# Reading an antibody interface with a ferredoxin oxidoreductase subunit

The target is the delta subunit of a bacterial 2-oxoglutarate ferredoxin oxidoreductase, or possibly one domain of it: MAKMTVLFERCKGCGLCTTACPKHIVAISKEKRNKKGYFTAACTDDAACIGCAMCAMMCPDCAITVEK

The starting binder is an antibody Fv with a heavy chain (HC) and a light chain (LC): VH: EVQLVESGGVLVKPGGSLKLSCAASGFTFSSYFMSWVRQTPEKRLEWVATITDDGENTYYTDDVKGRFTVSRDNARNNLFLQMSHLRSEDTGIYYCSRIARYLIFDFWGRGTTLTVSS VL: DIQMTQSPTSLSVSVGETVTITCRISENVYKVLAWYQQKEGKSPQLLVYAADRLQDGVPSRFSGSGSGTQYSLKINSLQSEDFGNYYCQHFRNGYFTFGGGTKVEIK

Backbone model:
Amino acid sequence: MAKMTVLFERCKGCGLCTTACPKHIVAISKEKRNKKGYFTAACTDDAACIGCAMCAMMCPDCAITVEK
Amino acid sequence: EVQLVESGGVLVKPGGSLKLSCAASGFTFSSYFMSWVRQTPEKRLEWVATITDDGENTYYTDDVKGRFTVSRDNARNNLFLQMSHLRSEDTGIYYCSRIARYLIFDFWGRGTTLTVSS
Amino acid sequence: DIQMTQSPTSLSVSVGETVTITCRISENVYKVLAWYQQKEGKSPQLLVYAADRLQDGVPSRFSGSGSGTQYSLKINSLQSEDFGNYYCQHFRNGYFTFGGGTKVEIK
């Protein structure tokens, strides 16, 4: 089962990954800030992830892992 | 050194089929997304297709959906483009290209020329 | 659909002149923009990625700039080997889009 995961403390909330996702299931979550004060990216629909890793390739902070 | 060598481009009649190949060397092929990009006689560049590093996901420009299939053989370091129902608008130079971080084309092959003409 | 407009379509310049090529995009592309050079008879080559980062091996006379909906490639003190075609490129949601190209030719 494909899954993308954001490393909560590494993400700086730049939003680049949200523009890369072909399924449109990555967004900046407004639920809470990490220790550095950023709202972070999150997957909005785990079941729709296809494991393509385009979000991880776009991330300048290497904050995204993708497993298949 | 990175090398990408395309082959298989020929003259084909409209409605015909053709398979292009790209031989990769000088890098870990199975770790990279790969794409086909074509150049029209008017010198416009058009992205055609992309395949993920493991081959599980493919993406196509709208013009070629249902007619073209991109595939790869990671054991032999080959990228392929199977084309069918060819049209005169498919005429051009087809480049194999490697996708790098930030989703850009950091290496391009020499190109192979497809001509679709009656 | 994202529209990309590259200008000028062509220009004639002399060696030593400074050239600026512009790419306008219909939406904010957040610096997800690259520039490619294609010399006559050759394959395209990456010059600039992420709007303003120079690819290794590219001469420092090339620079990229811009943000939002407008980006530029600048060639300071153009050399004879710089004549050719230049293309901007954007990626979004699995799709790659190229600008229409700019031909830079000798005056």

Numbering runs sequentially along each chain, and residues without an HC or LC label belong to the target. All structures and changes in binding here come from computation, not experiment.

The site includes a helix bearing M54, M57 and M58, met by HC F33, HC L103, LC V32 and LC F91. After this helix comes a loop containing C59 and P60, whose backbone hydrogen-bonds with HC R101. The light chain also reaches T19 and A20 in another helix and H24 in the following loop. HC CDR-H2 touches P22, I50 and C52 and forms salt bridges with the terminal K68.

Each candidate is made from, and compared with, the best design so far, called the reference.

## 1. HC I99P and LC R92K

With HC I99P and LC R92K together, the Fv is less likely to bind, by the model, and the reference stays. HC I99 in CDR-H3 only grazes M57, and LC R92 in CDR-L3 only grazes T19. The candidate yields no reliable bound structure, so its contacts cannot be read. Proline restricts the backbone and might distort CDR-H3, but the effects of the two replacements cannot be separated.

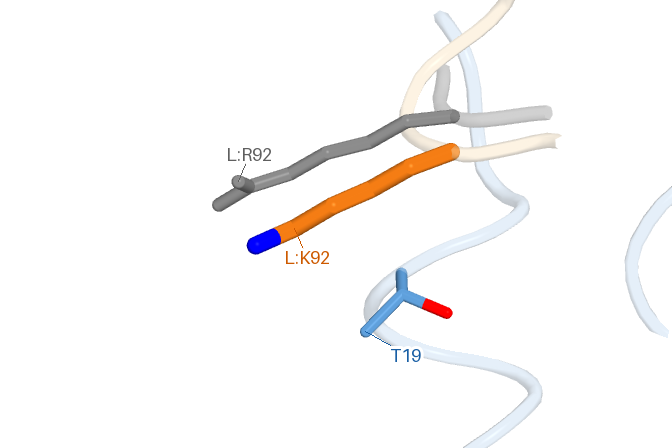
LC R92K beside T19, with the old side chain in gray, the new one in orange and target residues in blue. The close-ups each come from a single predicted structure, whose polar contacts are dashed; the description keeps to bonds found in a majority of the models.

## 2. HC D54N

HC D54N leaves computed binding about level and is not kept. This CDR-H2 aspartate lies against K68 and forms a salt bridge with it. Asparagine, similar in shape but neutral, keeps the contact and makes a hydrogen bond instead. The charge seems dispensable here.

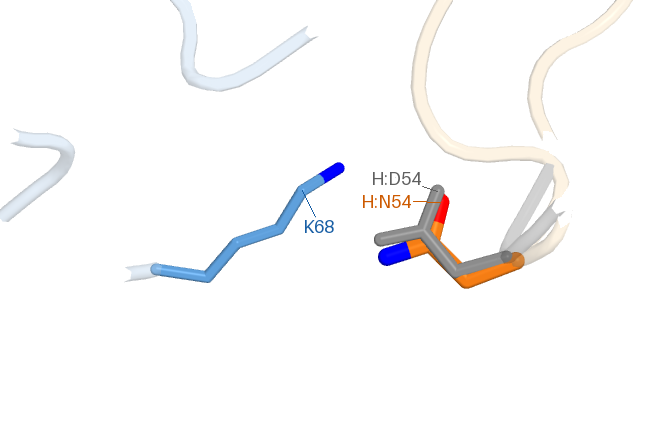
HC D54N shown with K68.

## 3. HC Y102R

The candidate carrying HC Y102R comes out ahead in the prediction and becomes the reference. Both residues make a backbone-to-backbone hydrogen bond from CDR-H3 to M57, but arginine also rests against P60. Its long aliphatic stem can cover a proline ring, which may explain the gain. Elsewhere, HC N57 gains contact with C52 and LC Y30 loses its packing against T19.

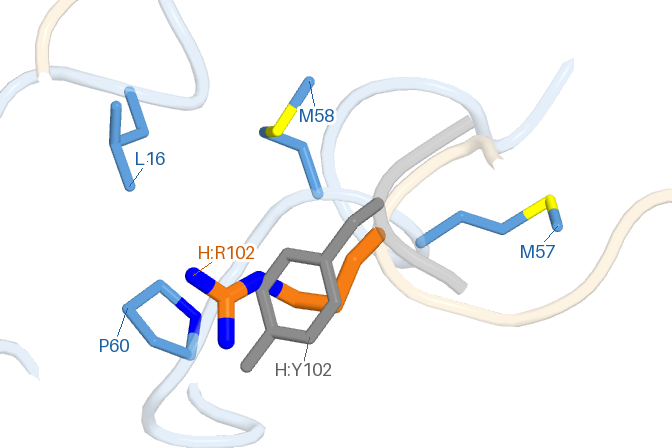
HC Y102R among L16, M57, M58 and P60.

## 4. HC R102S

Computed binding goes down with HC R102S, so arginine stays. Serine preserves the backbone bond to M57 but is too short to reach P60, and a contact gained between HC L103 and M54 does not compensate. Tyrosine and serine both lack the P60 contact and both trail arginine, suggesting that this reach matters, although charge could also contribute.

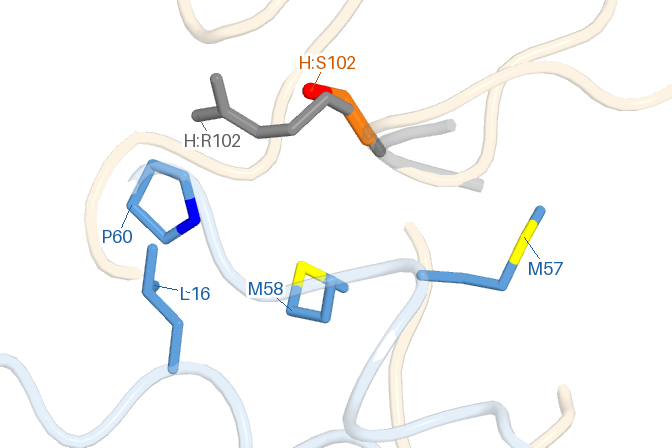
HC R102S with L16, M57, M58 and P60 nearby.

## 5. LC N93Y

With LC N93Y, the Fv is expected to be a stronger binder, and it takes over as the reference. The CDR-L3 asparagine bonds backbone to backbone with T19 and leans on H24. Tyrosine does the same while also packing against T19. The broad ring probably helps by covering the threonine and histidine together.

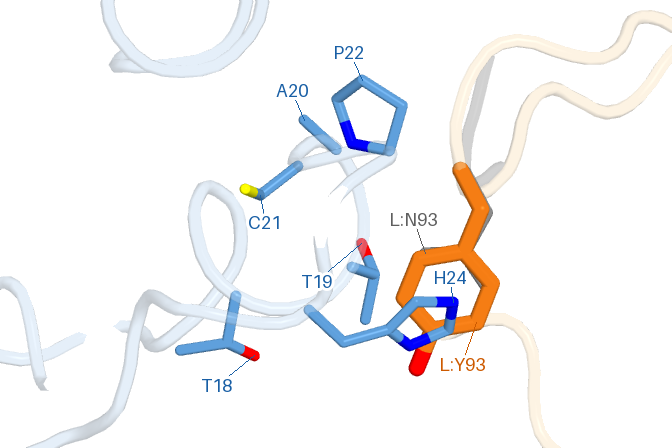
LC N93Y alongside T18 through P22 and H24.

## 6. HC Y59K

HC Y59K makes little difference to the prediction, and the reference stands. The CDR-H2 tyrosine sits against P22 and M54, whereas lysine merely brushes P22. Meanwhile, HC F33 trades M54 for A53, and HC N57 gains a hydrogen bond to the I50 backbone. These adjustments may offset the loss of the ring.

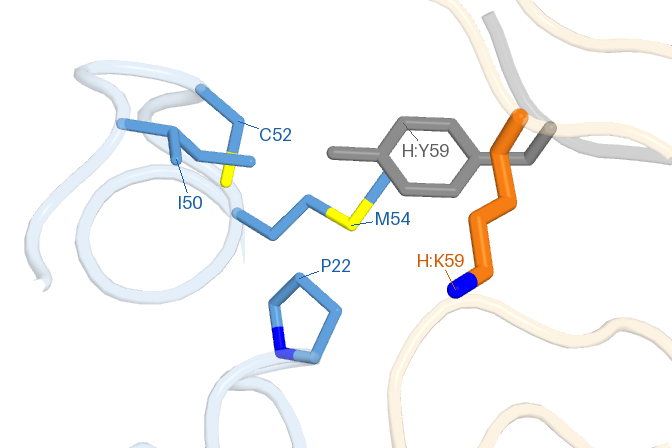
HC Y59K near P22, I50, C52 and M54.

## 7. HC N57Y

The HC N57Y candidate comes out behind in the prediction and is dropped. Asparagine at this CDR-H2 position rests against C52. Tyrosine instead lies against I50 and hydrogen-bonds to its backbone. The contacts alone do not explain the decline, though they show that an added hydrogen bond need not improve a design.

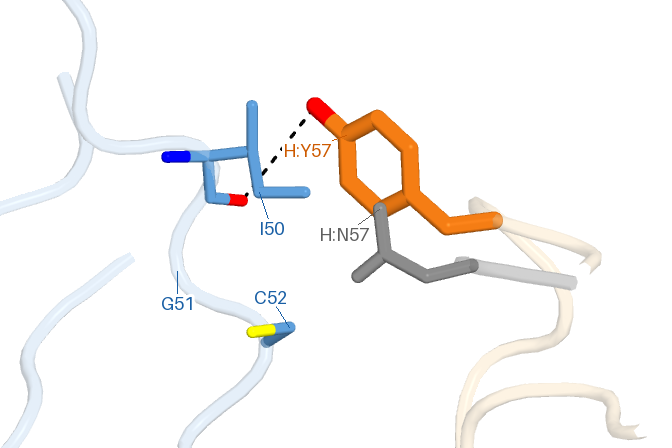
HC N57Y facing I50, G51 and C52.

## 8. HC I99L and LC Y93F

Combining HC I99L with LC Y93F gives what is expected to be a weaker binder, and neither is carried forward. Leucine skims M57 as isoleucine does, and phenylalanine retains tyrosine's backbone bond to T19 and its packing with T19 and H24. Elsewhere, HC Y59 picks up C52 while HC F33 loses M54. The cause could be the missing hydroxyl or altered branching at the base of CDR-H3, and this pair cannot distinguish them.

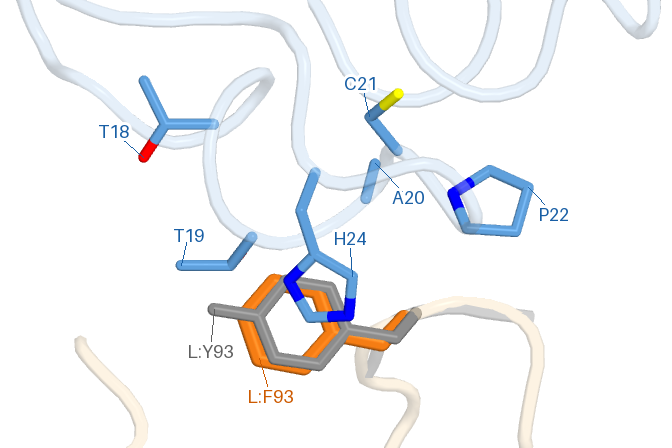
LC Y93F beside T18 through P22 and H24.

## 9. HC D54F

Computed binding is roughly unchanged by HC D54F, so aspartate remains. Phenylalanine gives up the salt bridge and close packing with K68, keeping only a glancing touch. Since acidic, neutral polar and aromatic side chains fare alike, this contact probably contributes little. Salt bridges exposed to water often do, because water competes for both charges.

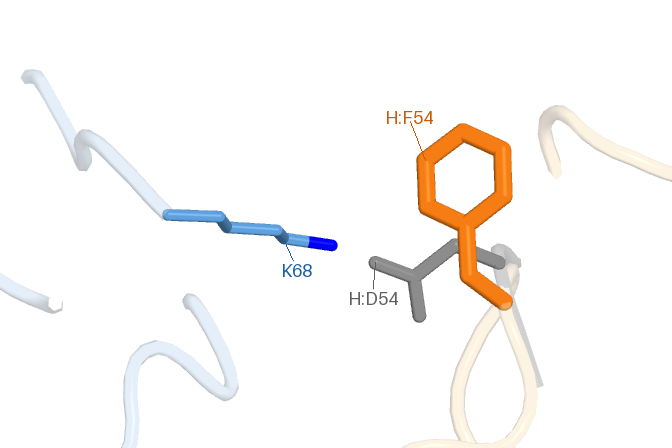
HC D54F next to K68.

## 10. HC A100R and HC L103F

With HC A100R and HC L103F, the Fv is more likely to bind, by the model, and both enter the reference. At HC 100, arginine has only the faint contact with M57 that alanine has. At HC 103, phenylalanine meets M54, M57 and M58, just as leucine does, while neighboring HC R102 loses a hydrogen bond to the M58 backbone. Flexible, sulfur-containing methionines fit well around aromatic rings, which offers a plausible explanation. Neither CDR-H3 replacement is tried alone, however, so the credit belongs to the pair.

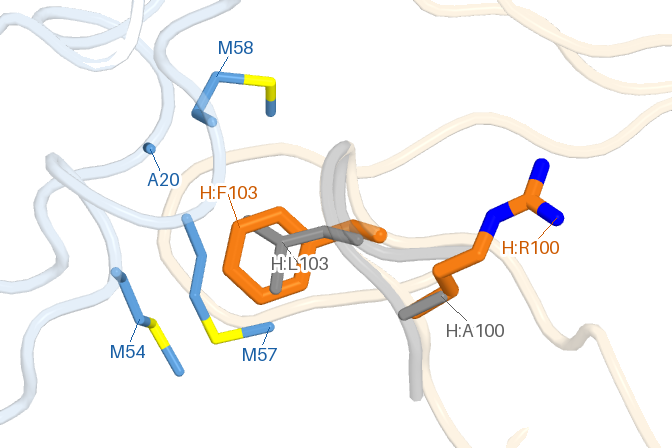
HC L103F and HC A100R with A20, M54, M57 and M58.

## 11. LC G94A

LC G94A comes out about even in the prediction and is set aside. The CDR-L3 glycine makes marginal contact with A20 and M54. Alanine's methyl group settles against M54, but LC F91 loses its own contact with that methionine. One hydrophobic contact seems simply to substitute for another.

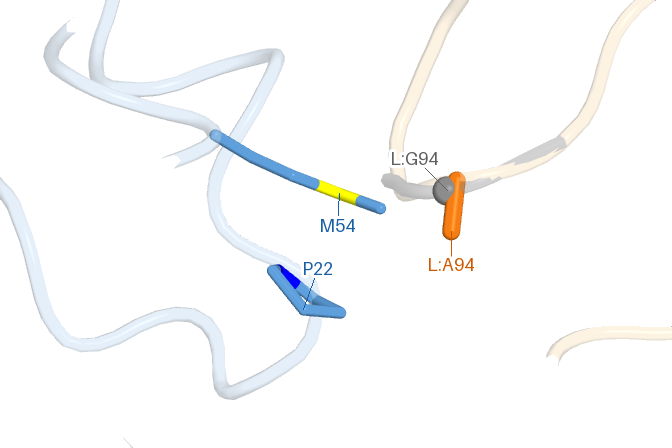
LC G94A near P22 and M54.

## 12. HC unchanged, LC Y30H

After LC Y30H, the Fv is about as likely to bind, by the model, and tyrosine is retained. In the reference, this CDR-L1 residue only brushes L16, and histidine does likewise. With so little surface engaged, a smaller, more polar ring probably has little to gain or lose.

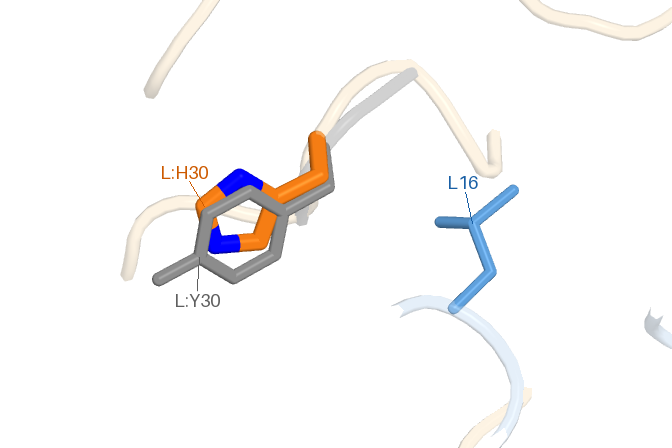
LC Y30H beside L16.

## 13. LC Y93K

Computed binding goes down sharply with LC Y93K, and the reference holds. Lysine keeps the backbone bond to T19 and the contact with H24, but no longer packs against T19. This supports the idea that the ring's coverage is useful. The original asparagine also lacks that packing, so lysine may pay a further cost for its flexibility or for placing a charge against this surface.

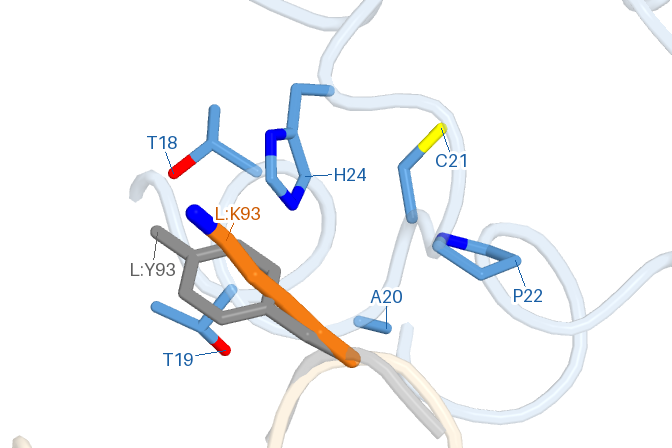
LC Y93K with T18 through P22 and H24.

## 14. HC F103Y

HC F103Y is expected to make a much weaker binder, so phenylalanine stays. The reference ring nestles among M54, M57 and M58, while the tyrosine candidate has no dependable modelled complex to inspect. The only chemical difference is a hydroxyl. A reasonable inference is that this greasy patch, which accepts leucine and phenylalanine, has no room or hydrogen-bond partner for it.

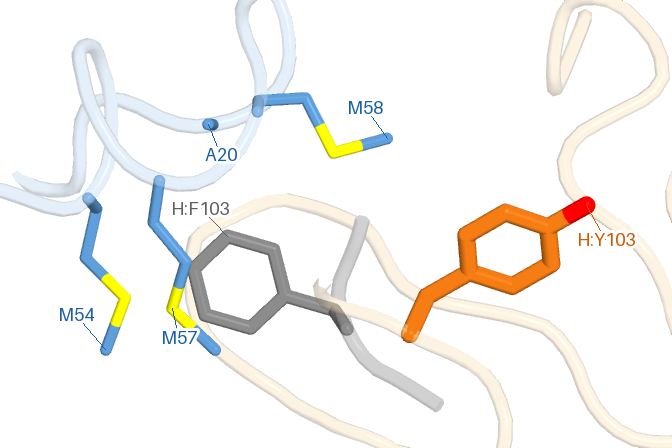
HC F103Y among A20, M54, M57 and M58.

## 15. HC N57L

Computed binding holds about steady with HC N57L, which is not adopted. In the current reference, asparagine only lightly touches I50 and C52. Leucine fits more closely against both, but LC F91 loses contact with M54, perhaps cancelling any benefit. Neither leucine nor tyrosine improves the prediction here, so extra nonpolar surface near I50 appears to offer little.

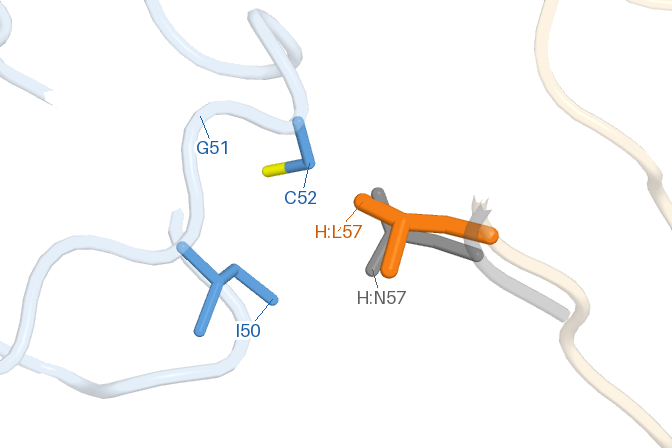
HC N57L facing I50, G51 and C52.

## The resulting design

The best design is candidate 10, which carries HC A100R, HC Y102R, HC L103F and LC N93Y: VH: EVQLVESGGVLVKPGGSLKLSCAASGFTFSSYFMSWVRQTPEKRLEWVATITDDGENTYYTDDVKGRFTVSRDNARNNLFLQMSHLRSEDTGIYYCSRIRRRFIFDFWGRGTTLTVSS VL: DIQMTQSPTSLSVSVGETVTITCRISENVYKVLAWYQQKEGKSPQLLVYAADRLQDGVPSRFSGSGSGTQYSLKINSLQSEDFGNYYCQHFRYGYFTFGGGTKVEIK

It comes out far ahead of the starting Fv in the prediction, and its interface is modelled with confidence.

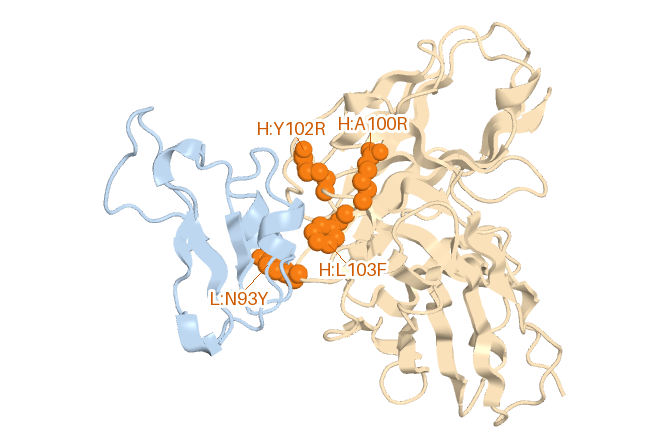
The whole final complex, with the target in pale blue, the binder in pale orange and side chains that differ from the start as orange spheres.

## What this target wants from a binder

The predictions favor nonpolar cover over M54, M57 and M58. HC F103 sits at the center, with HC F33, LC V32 and LC F91 around it, though those three are never varied. Phenylalanine at HC 103 is favored in combination with HC R100, and tyrosine there should be avoided.

On one flank, the predictions favor a long side chain at HC 102, where arginine reaches P60 and serine falls short. Its backbone bonds with M57, while the unvaried HC R101 bonds to the backbone of A56 and C59. On the other flank, they favor tyrosine at LC 93, spanning T19 and H24 over a backbone bond to T19, and strongly disfavor lysine.

HC 54, HC 59, LC 30 and LC 94 tolerate the replacements tried without a predicted gain, and HC 57 accepts leucine but fares worse with tyrosine. HC I99 is safest left alone, although both of its unfavorable replacements come paired with another change.